Engineer: The target is a DUF4376 domain-containing protein from Pseudomonadota.

Target sequence: MGENQTKRHNNLRGGVYVKSIGKWFHSNDESRQQYTFLRTLDTLPPNLMWKTMDNSFVQLTKAILDELSLQLFLDEQADFTNAERHKAQMEQAESPLDYDFSDGWTETFAEVTDE

Starting nanobody, numbered sequentially along the chain: EVQLVESGGGLVQAGGSLRLFCAASGFTLANYDVAWLRQAPGKRREWVALISTVGYPTYADSVRDRFTISRDNAKNTVSLQMNSLKPEDTAIYFCAAIFRRPYTSYNFEEDADHWGQGTQVTVSS

Structure prediction before any mutation:
């Protein structure tokens, strides 16, 4: 349970991929709060830039914010489901103490750039 | 004195080239993300090129493939090579610097720690 929850927690903060522009955005709690706030605005400040995880900049638009927020939700649902799958499989395993929690998580920025 | 100073502006014919420089004194530009912005007569100031502390460039669509931003940390400068200039590139060009941030928005127009006074670029037909 602790390893499962820790993997889910850390994985959800390891970045979010926005496919339409091919960029990874930060998904830590501070960034998520900013995305949520920005989505409440009728219009975004002009010339608003966002530094993506590869140290490049993207001009932030409502369309990018909407895609980003949807992907955050989808990643959260996928990793929640994976955590529940692991829990169920471990509880039915012959050797629960040896159960491997490593597979099925959504990708993180570190995983795609490390190596 | 802490200063950010642009240079290299001037009058050039369409199709020509200019190189702008942004020089910092009194602080280390290597720790800053830097943008070039421009303001044409009667227009809102707009960003044209940015360069991160690690040297990754970003360009506005209107200047992509014509302008090249680069940094020289040893000289404490950022430069903007402007090729294939058009009359619509006529503007006052400013450099602006924000101390590097790991995970937040950047609005160089509103949040810059340092601004230059600008250099005029005029492209004649």
């Amino acid at each position: 349970m602790g390893e499962n929850q820790t993997k889910r927690h850390n994985n959800l903060r390891g970045g979010v991929y926005v496919k339409s522009i091919g960029k990874w955005f930060h998904s830590n709690d501070e960034s998520r709060q900013q995305y949520t706030f920005l989505r409440t605005l009728d219009t975004l400040p002009p010339n608003l830039m966002w530094k993506t995880m590869d140290n490049s900049f993207v001009q932030l638009t409502k369309a990018i914010l909407d895609e980003l927020s949807l992907q955050l939700f989808l990643d959260e649902q996928a990793d929640f489901t994976n955590a529940e799958r692991h829990k169920a499989q471990m509880e039915q395993a012959e050797s629960p103490l040896d159960y491997d929690f490593s597979d099925g998580w959504t990708e993180t920025f570190a995983e795609v750039t490390d190596e | 004195e802490v200063q950010l100073v642009e240079s290299g502006g001037g009058l050039v014919q369409a199709g020509g080239s200019l190189r702008l420089f942004c020089a910092a004194s009194g602080f280390t530009l290597a720790n800053y993300d830097v943008a070039w912005l421009r303001q044409a007569p009667g227009k809102r100031r707009e960003w044209v090129a940015l360069i991160s502390t690690v040297g990754y460039p970003t360009y506005a669509d209107s200047v992509r493939d014509r302008f090249t931003i680069s940094r020289d940390n040893a000289k404490n400068t950022v430069s903007l090579q402007m090729n294939s200039l058009k009359p619509e590139d006529t503007a006052i060009y400013f450099c602006a610097a924000i101390f590097r941030r790991p995970y937040t928005s950047y609005n160089f127009e509103e949040d810059a720690d340092h601004w230059g006074q600008g250099t005029q670029v005029t492209v004649s037909s």

Analyst: All structures and effects on binding here are computed predictions, not measurements.

Engineer: What does Glu109Tyr do in the binder's CDR3?

Analyst: It is predicted to diminish binding, so the starting design remains the current lead. Glu109 hydrogen-bonds to target Asn47, while the mutant cannot be placed reliably. A bulky ring may fit poorly there, but no dependable contacts show this.

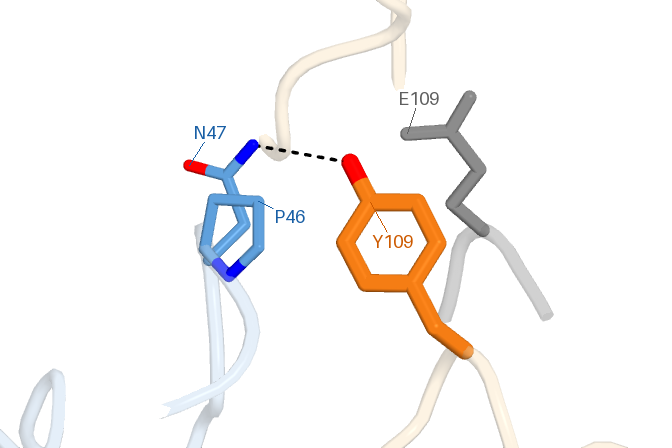
Glu109Tyr beside target Pro46 and Asn47, with the old side chain gray, the new one orange and target residues blue. The close-ups each come from a single predicted structure, whose polar contacts are dashed; the description keeps to bonds found in a majority of the models.

Engineer: And Pro102Leu, in the same loop?

Analyst: Predicted binding is about the same, and proline stays. It only grazes target His26, and leucine finds no lasting contact. Elsewhere, binder Tyr56 trades its hydrogen bond to target Lys23 for packing against target Asp54.

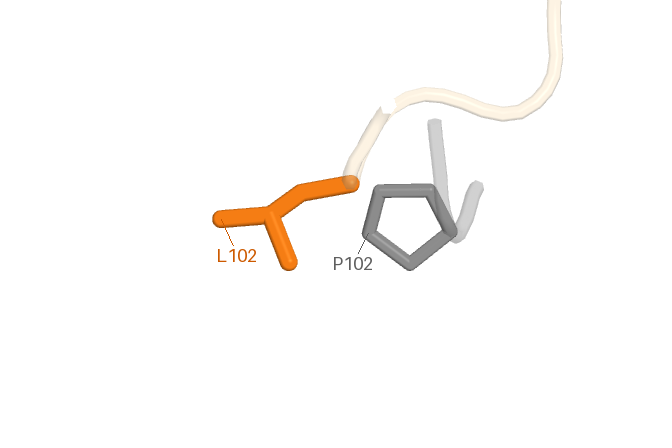
Pro102Leu, with no target residue close enough to be drawn.

Engineer: What about reversing a CDR3 charge with Arg101Glu?

Analyst: That mutant underperforms in silico and is dropped. Arg101 only brushes target Lys51, and the mutant's placement is uncertain. Glutamate might seem a natural partner for lysine, so the contacts do not explain the result.

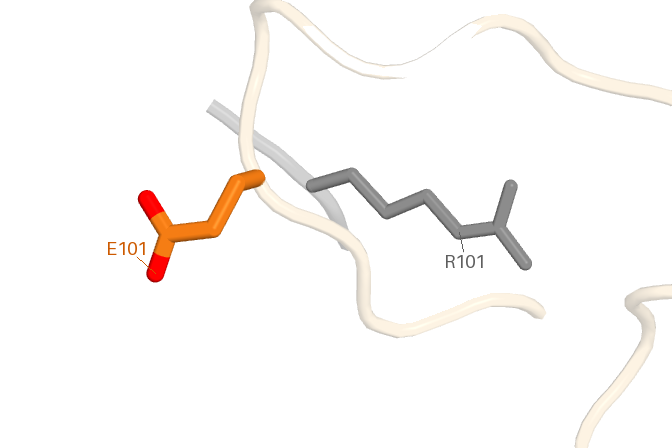
Arg101Glu, with no target residue within drawing range.

Engineer: How does Tyr106Glu fare, further along CDR3?

Analyst: It is predicted to bind far worse, so tyrosine stays. Tyr106 forms a backbone-to-backbone hydrogen bond with target Met49 and lies against target Met49, Lys51 and Phe57. The mutant has no trustworthy pose, but a charged carboxylate is probably a poor replacement for a ring on this largely nonpolar surface.

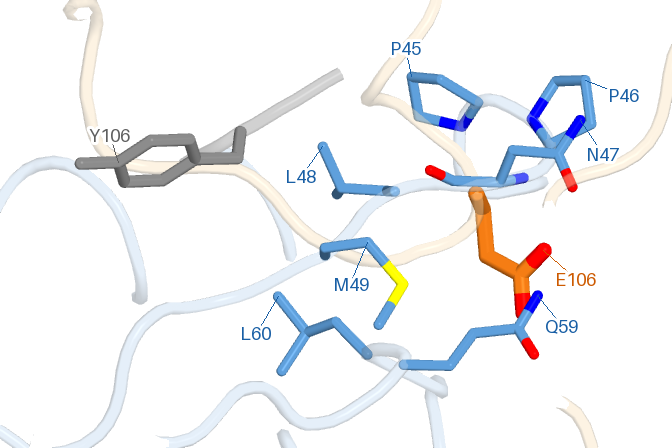
Tyr106Glu laid onto the earlier design's pose, with target residues including Asn47, Leu48, Met49 and Gln59.

Engineer: In CDR2, what comes of Tyr56Val?

Analyst: The predicted effect is positive, and this mutant becomes the current lead. Tyrosine hydrogen-bonds to target Lys23 and rests on target Ser56. Valine gives up that bond but nestles against both Asn55 and Ser56 of the target, while binder Ser105 gains contact with target Leu48. A compact side chain may sit more comfortably against this strand.

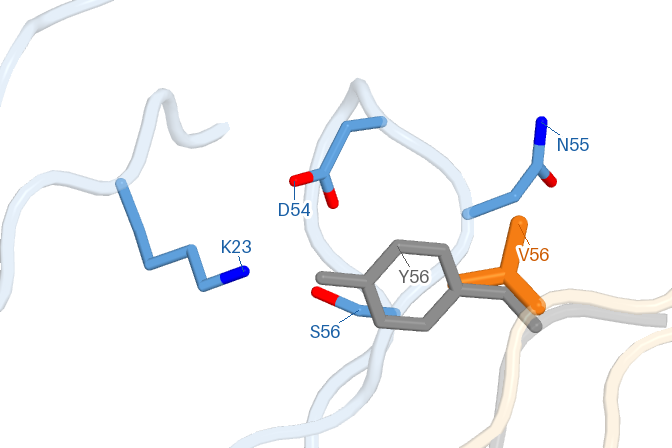
Tyr56Val with target Lys23, Asp54, Asn55 and Ser56.

Engineer: What about the same exchange in CDR3, Tyr106Val?

Analyst: It is expected to hurt and is not kept. Valine preserves the backbone bond to target Met49 and the contact with target Phe57. However, it loses the packing on target Met49 and Lys51, plus a hydrogen bond that tyrosine makes to Lys51 in the current lead. Binder Ser105 also leaves target Leu48. Being hydrophobic seems insufficient without tyrosine's reach.

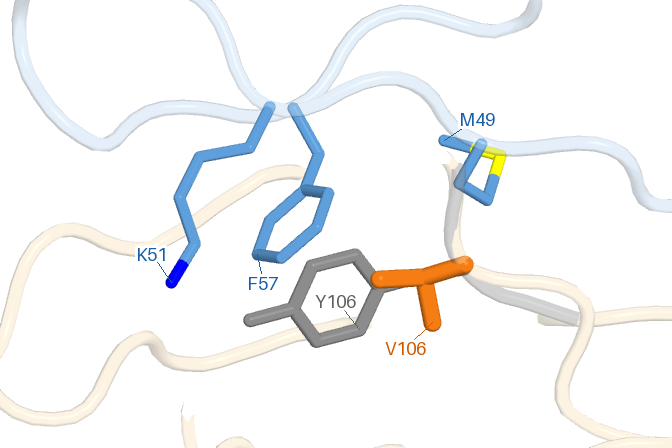
Tyr106Val with target Met49, Lys51 and Phe57.

Engineer: And Tyr103Asn, at CDR3's other tyrosine?

Analyst: The predicted effect is neutral, so the current lead stands. Tyr103 spreads across target His26, Asn28 and Glu30. Asparagine touches only His26 but adds a hydrogen bond to it, which may offset the smaller footprint. A backbone hydrogen bond between binder Arg101 and target Lys51 disappears too.

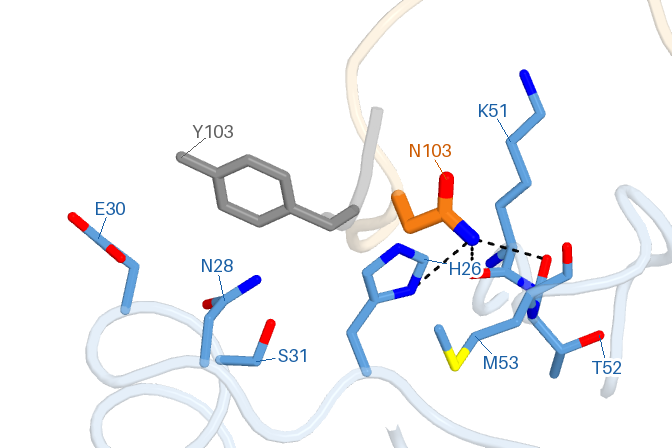
Tyr103Asn with nearby target residues, including His26, Asn28, Glu30 and Lys51.

Engineer: How does the CDR3 pair Tyr106Ile/Glu109Asp compare?

Analyst: It underperforms in silico, and neither substitution is carried forward. Aspartate retains glutamate's hydrogen bond to target Asn47. Isoleucine behaves like valine, holding the target's Met49 backbone and Phe57 while losing the other contacts with Met49 and Lys51. That points toward position 106, though the pair does not separate the two effects.

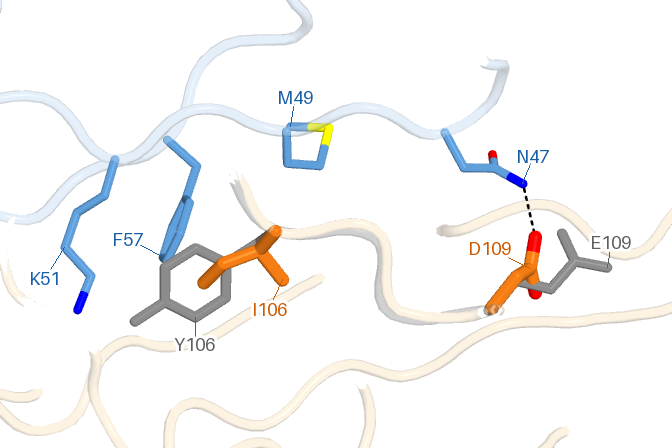
Tyr106Ile/Glu109Asp with target Asn47, Met49, Lys51 and Phe57.

Engineer: What happens with Thr58Ser in CDR2?

Analyst: It is predicted to bind worse, leaving the current lead unchanged. Both residues rest against target Phe57 and hydrogen-bond to its backbone, so the differences lie elsewhere. Binder Asp33 loses its salt bridge to target Lys51 and its contact with Phe57, and binder Leu50 leaves target Met49. Those losses may outweigh a new backbone bond between binder Trp47 and target Asn47 and new packing of binder Phe108 on Met49.

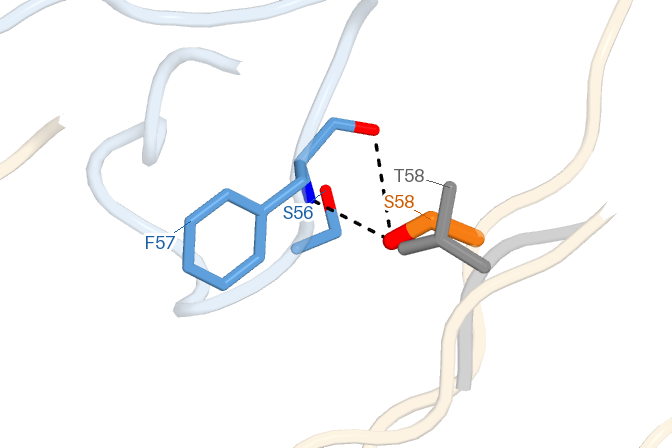
Thr58Ser with target Ser56 and Phe57.

Engineer: What is the call on Tyr103Arg/Asn107Tyr, both in CDR3?

Analyst: The predicted effect is strongly negative, and both are set aside. In the current lead, Tyr103 covers target His26, Asn28 and Glu30, while Asn107 skims target Pro46 and Asn47. The mutant cannot be positioned with confidence, and this pair alone cannot tell us which substitution is responsible.

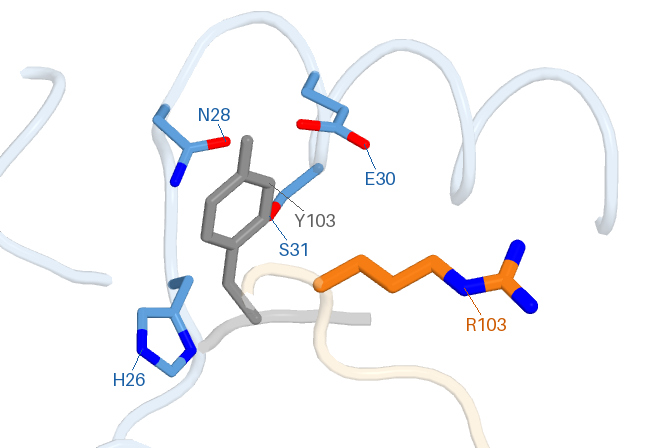
Tyr103Arg with target His26, Asn28, Glu30 and Ser31.

Engineer: And Arg100Ser, earlier in that loop?

Analyst: It is predicted to boost binding and joins Val56 in the current lead. Arginine has no stable target contact, whereas serine hydrogen-bonds to target Lys51. A small, neutral hydroxyl plausibly suits that lysine better than another positive charge does. Binder Trp47 and Phe108 also gain packing on target Asn47 and Phe57, respectively. In exchange, binder Ser52, Arg101 and Thr104 lose their respective hydrogen bonds to target Asn55, Lys51 and Gln34.

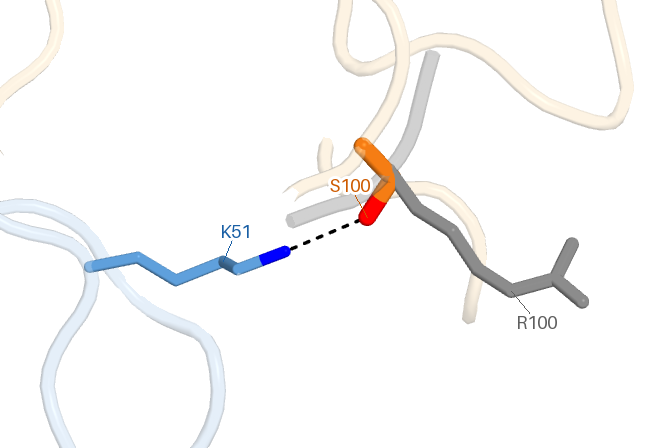
Arg100Ser with target Lys51.

Engineer: What does adding a hydroxyl through Phe108Tyr do in CDR3?

Analyst: That is expected to hurt, so phenylalanine stays. Phe108 leans on target Phe57, but tyrosine makes no persistent contact, and binder Glu109 loses its bond to target Asn47. The hydroxyl may be hard to accommodate beside that nonpolar ring.

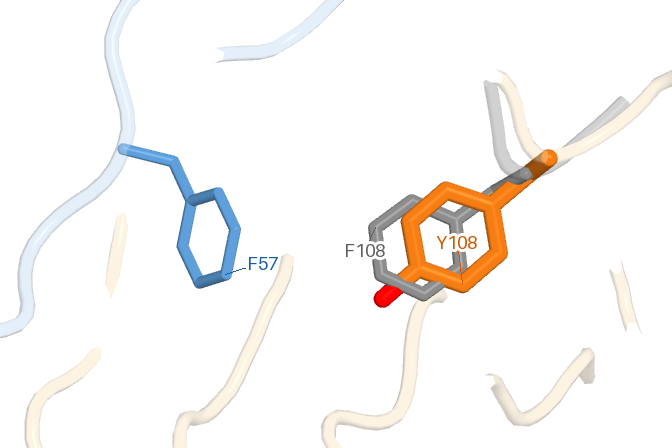
Phe108Tyr with target Phe57.

Engineer: How about Thr58Ser/Ser105Tyr, spanning CDR2 and CDR3?

Analyst: This mutant outperforms the current lead in silico and replaces it. Ser58 keeps threonine's contacts with target Phe57. Ser105 touches target Leu48 and Trp50, and tyrosine extends that coverage to the target's helical Gln34 and Leu38. Binder Thr104 now packs against and hydrogen-bonds to Gln34, and binder Trp47 gains a backbone bond to target Asn47. Meanwhile, binder Phe108 and Glu109 let go of target Phe57 and Asn47, respectively.

The larger ring is the likelier source of the gain, since Thr58Ser alone underperforms. But that comparison comes from a design without Ser100, and no mutant isolates Ser105Tyr.

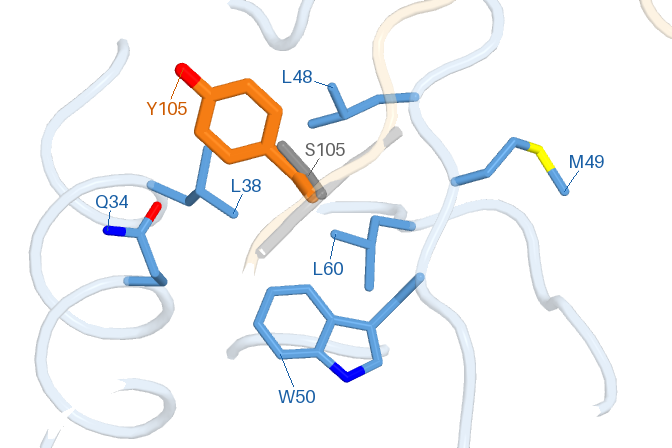
Ser105Tyr with target residues including Gln34, Leu38, Leu48 and Trp50.

Engineer: What does Tyr103Arg do by itself?

Analyst: It is predicted to diminish binding sharply and is discarded. Tyrosine's packing on target His26, Asn28 and Glu30 vanishes, and arginine finds no steady partner despite the nearby glutamate. Binder Trp47 also loses its packing on target Asn47 and its bond to target Gln59, while binder Leu50 leaves target Met49. Since asparagine is tolerated in an earlier design, arginine's length or charge may matter more than the missing ring.

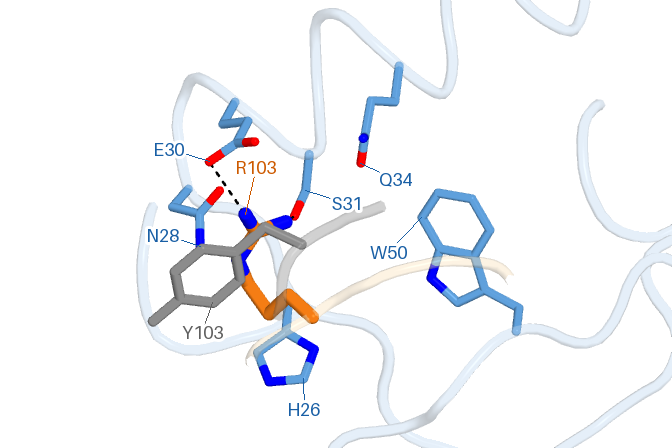
Tyr103Arg with target His26, Asn28, Glu30, Ser31, Gln34 and Trp50.

Engineer: And removing two CDR3 side chains with Tyr103Gly/Thr104Gly?

Analyst: The predicted effect is negative, so both side chains stay. Gly103 only grazes target His26 and Lys51. Gly104 swaps threonine's contacts with target Gln34 for a backbone-to-backbone bond with Lys51. Binder Arg101 and Tyr106 also gain contacts with Lys51, and binder Glu109 regains target Asn47. However, binder Trp47, Tyr105 and Tyr106 lose packing on target Asn47, Leu38 and Met49, respectively. Lost packing and a floppier loop could outweigh the new bonds.

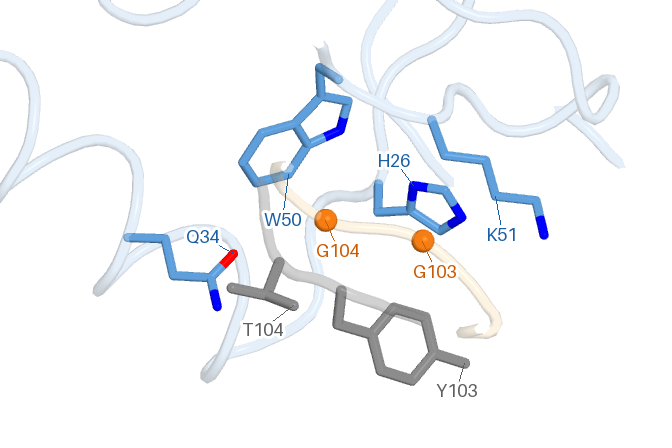
Tyr103Gly/Thr104Gly, with the old binder laid onto the new pose beside target His26, Gln34, Trp50 and Lys51.

Engineer: Where does Arg101Lys in CDR3 land?

Analyst: It is about level in silico, and arginine is retained. Either residue makes only glancing contact with target Lys51. Given the glutamate result, this position may prefer a positive charge to a negative one, for reasons the contacts do not reveal.

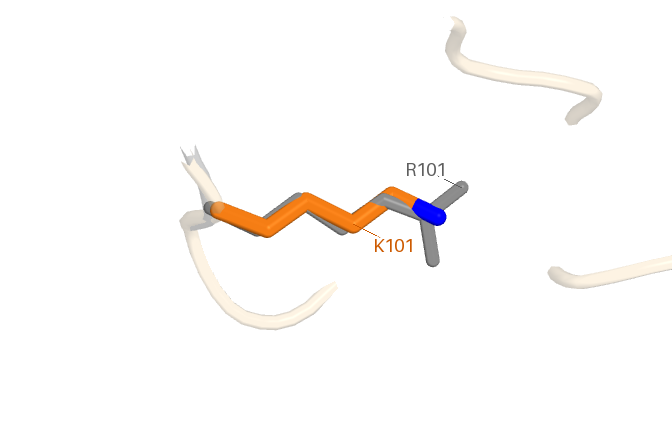
Arg101Lys, with no target residue near enough to appear.

Engineer: What about Val54Leu/Ser58Asp in CDR2?

Analyst: The pair is predicted to bind worse and is not adopted. Leucine sits against target Asn55 as valine does. Aspartate, however, loses serine's bond to the backbone of target Phe57 and scarcely reaches that residue. Binder Arg45 and Trp47 lose backbone bonds to target Asn47, and binder Tyr105 leaves target Gln34, although binder Tyr106 and Phe108 gain packing on target Lys51 and Phe57. Replacing a hydroxyl with a carboxylate is the more plausible cause, but leucine may contribute.

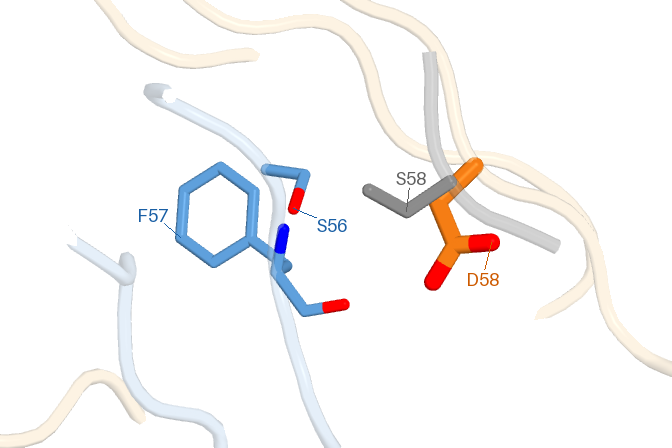
Ser58Asp with target Ser56 and Phe57.

Engineer: Which design ranks highest overall?

Analyst: The one carrying Tyr56Val/Thr58Ser/Arg100Ser/Ser105Tyr. It is predicted to bind far better than the start, and its interface is modelled with confidence.

Its sequence is: EVQLVESGGGLVQAGGSLRLFCAASGFTLANYDVAWLRQAPGKRREWVALISTVGVPSYADSVRDRFTISRDNAKNTVSLQMNSLKPEDTAIYFCAAIFSRPYTYYNFEEDADHWGQGTQVTVSS

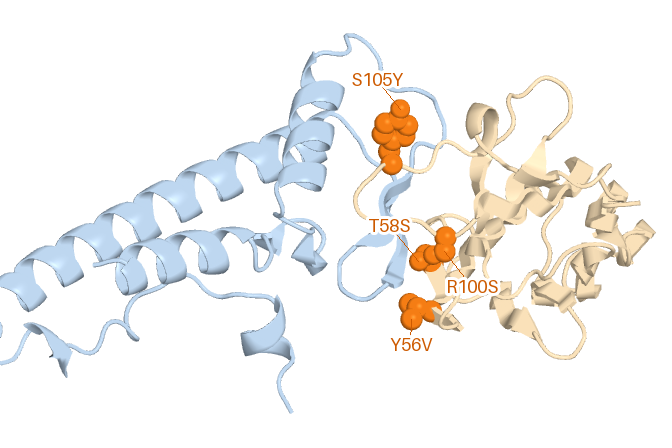
The whole final complex, with the target pale blue, the binder pale orange and side chains that differ from the start as orange spheres.

Engineer: So what does this target want from a binder?

Analyst: The predictions favor covering the target strands around Met49, Lys51 and Phe57. Binder Tyr106 is central there, combining a broad ring with hydrogen bonds, and binder Leu50 adds nonpolar packing. Target Lys51 takes a salt bridge from binder Asp33 and a hydrogen bond from the small, polar Ser100. In CDR2, a compact valine at 56 and a small hydroxyl side chain at 58 suit the strand, though serine comes out ahead only alongside Tyr105.

Around that core, they favor binder Thr104 and a large aromatic at 105 reaching the target's helical surface, with binder Tyr103 over target His26, where asparagine is also tolerated. The framework contributes too, through Arg44, Arg45 and Trp47 along the target's Pro46 and Asn47 loop.

On the binder, the predictions argue most strongly against glutamate at 106 and arginine at 103. They also disfavor smaller aliphatic residues at 106, glutamate at 101, tyrosine at 108 or 109, paired glycines at 103 and 104, and Leu54 combined with Asp58.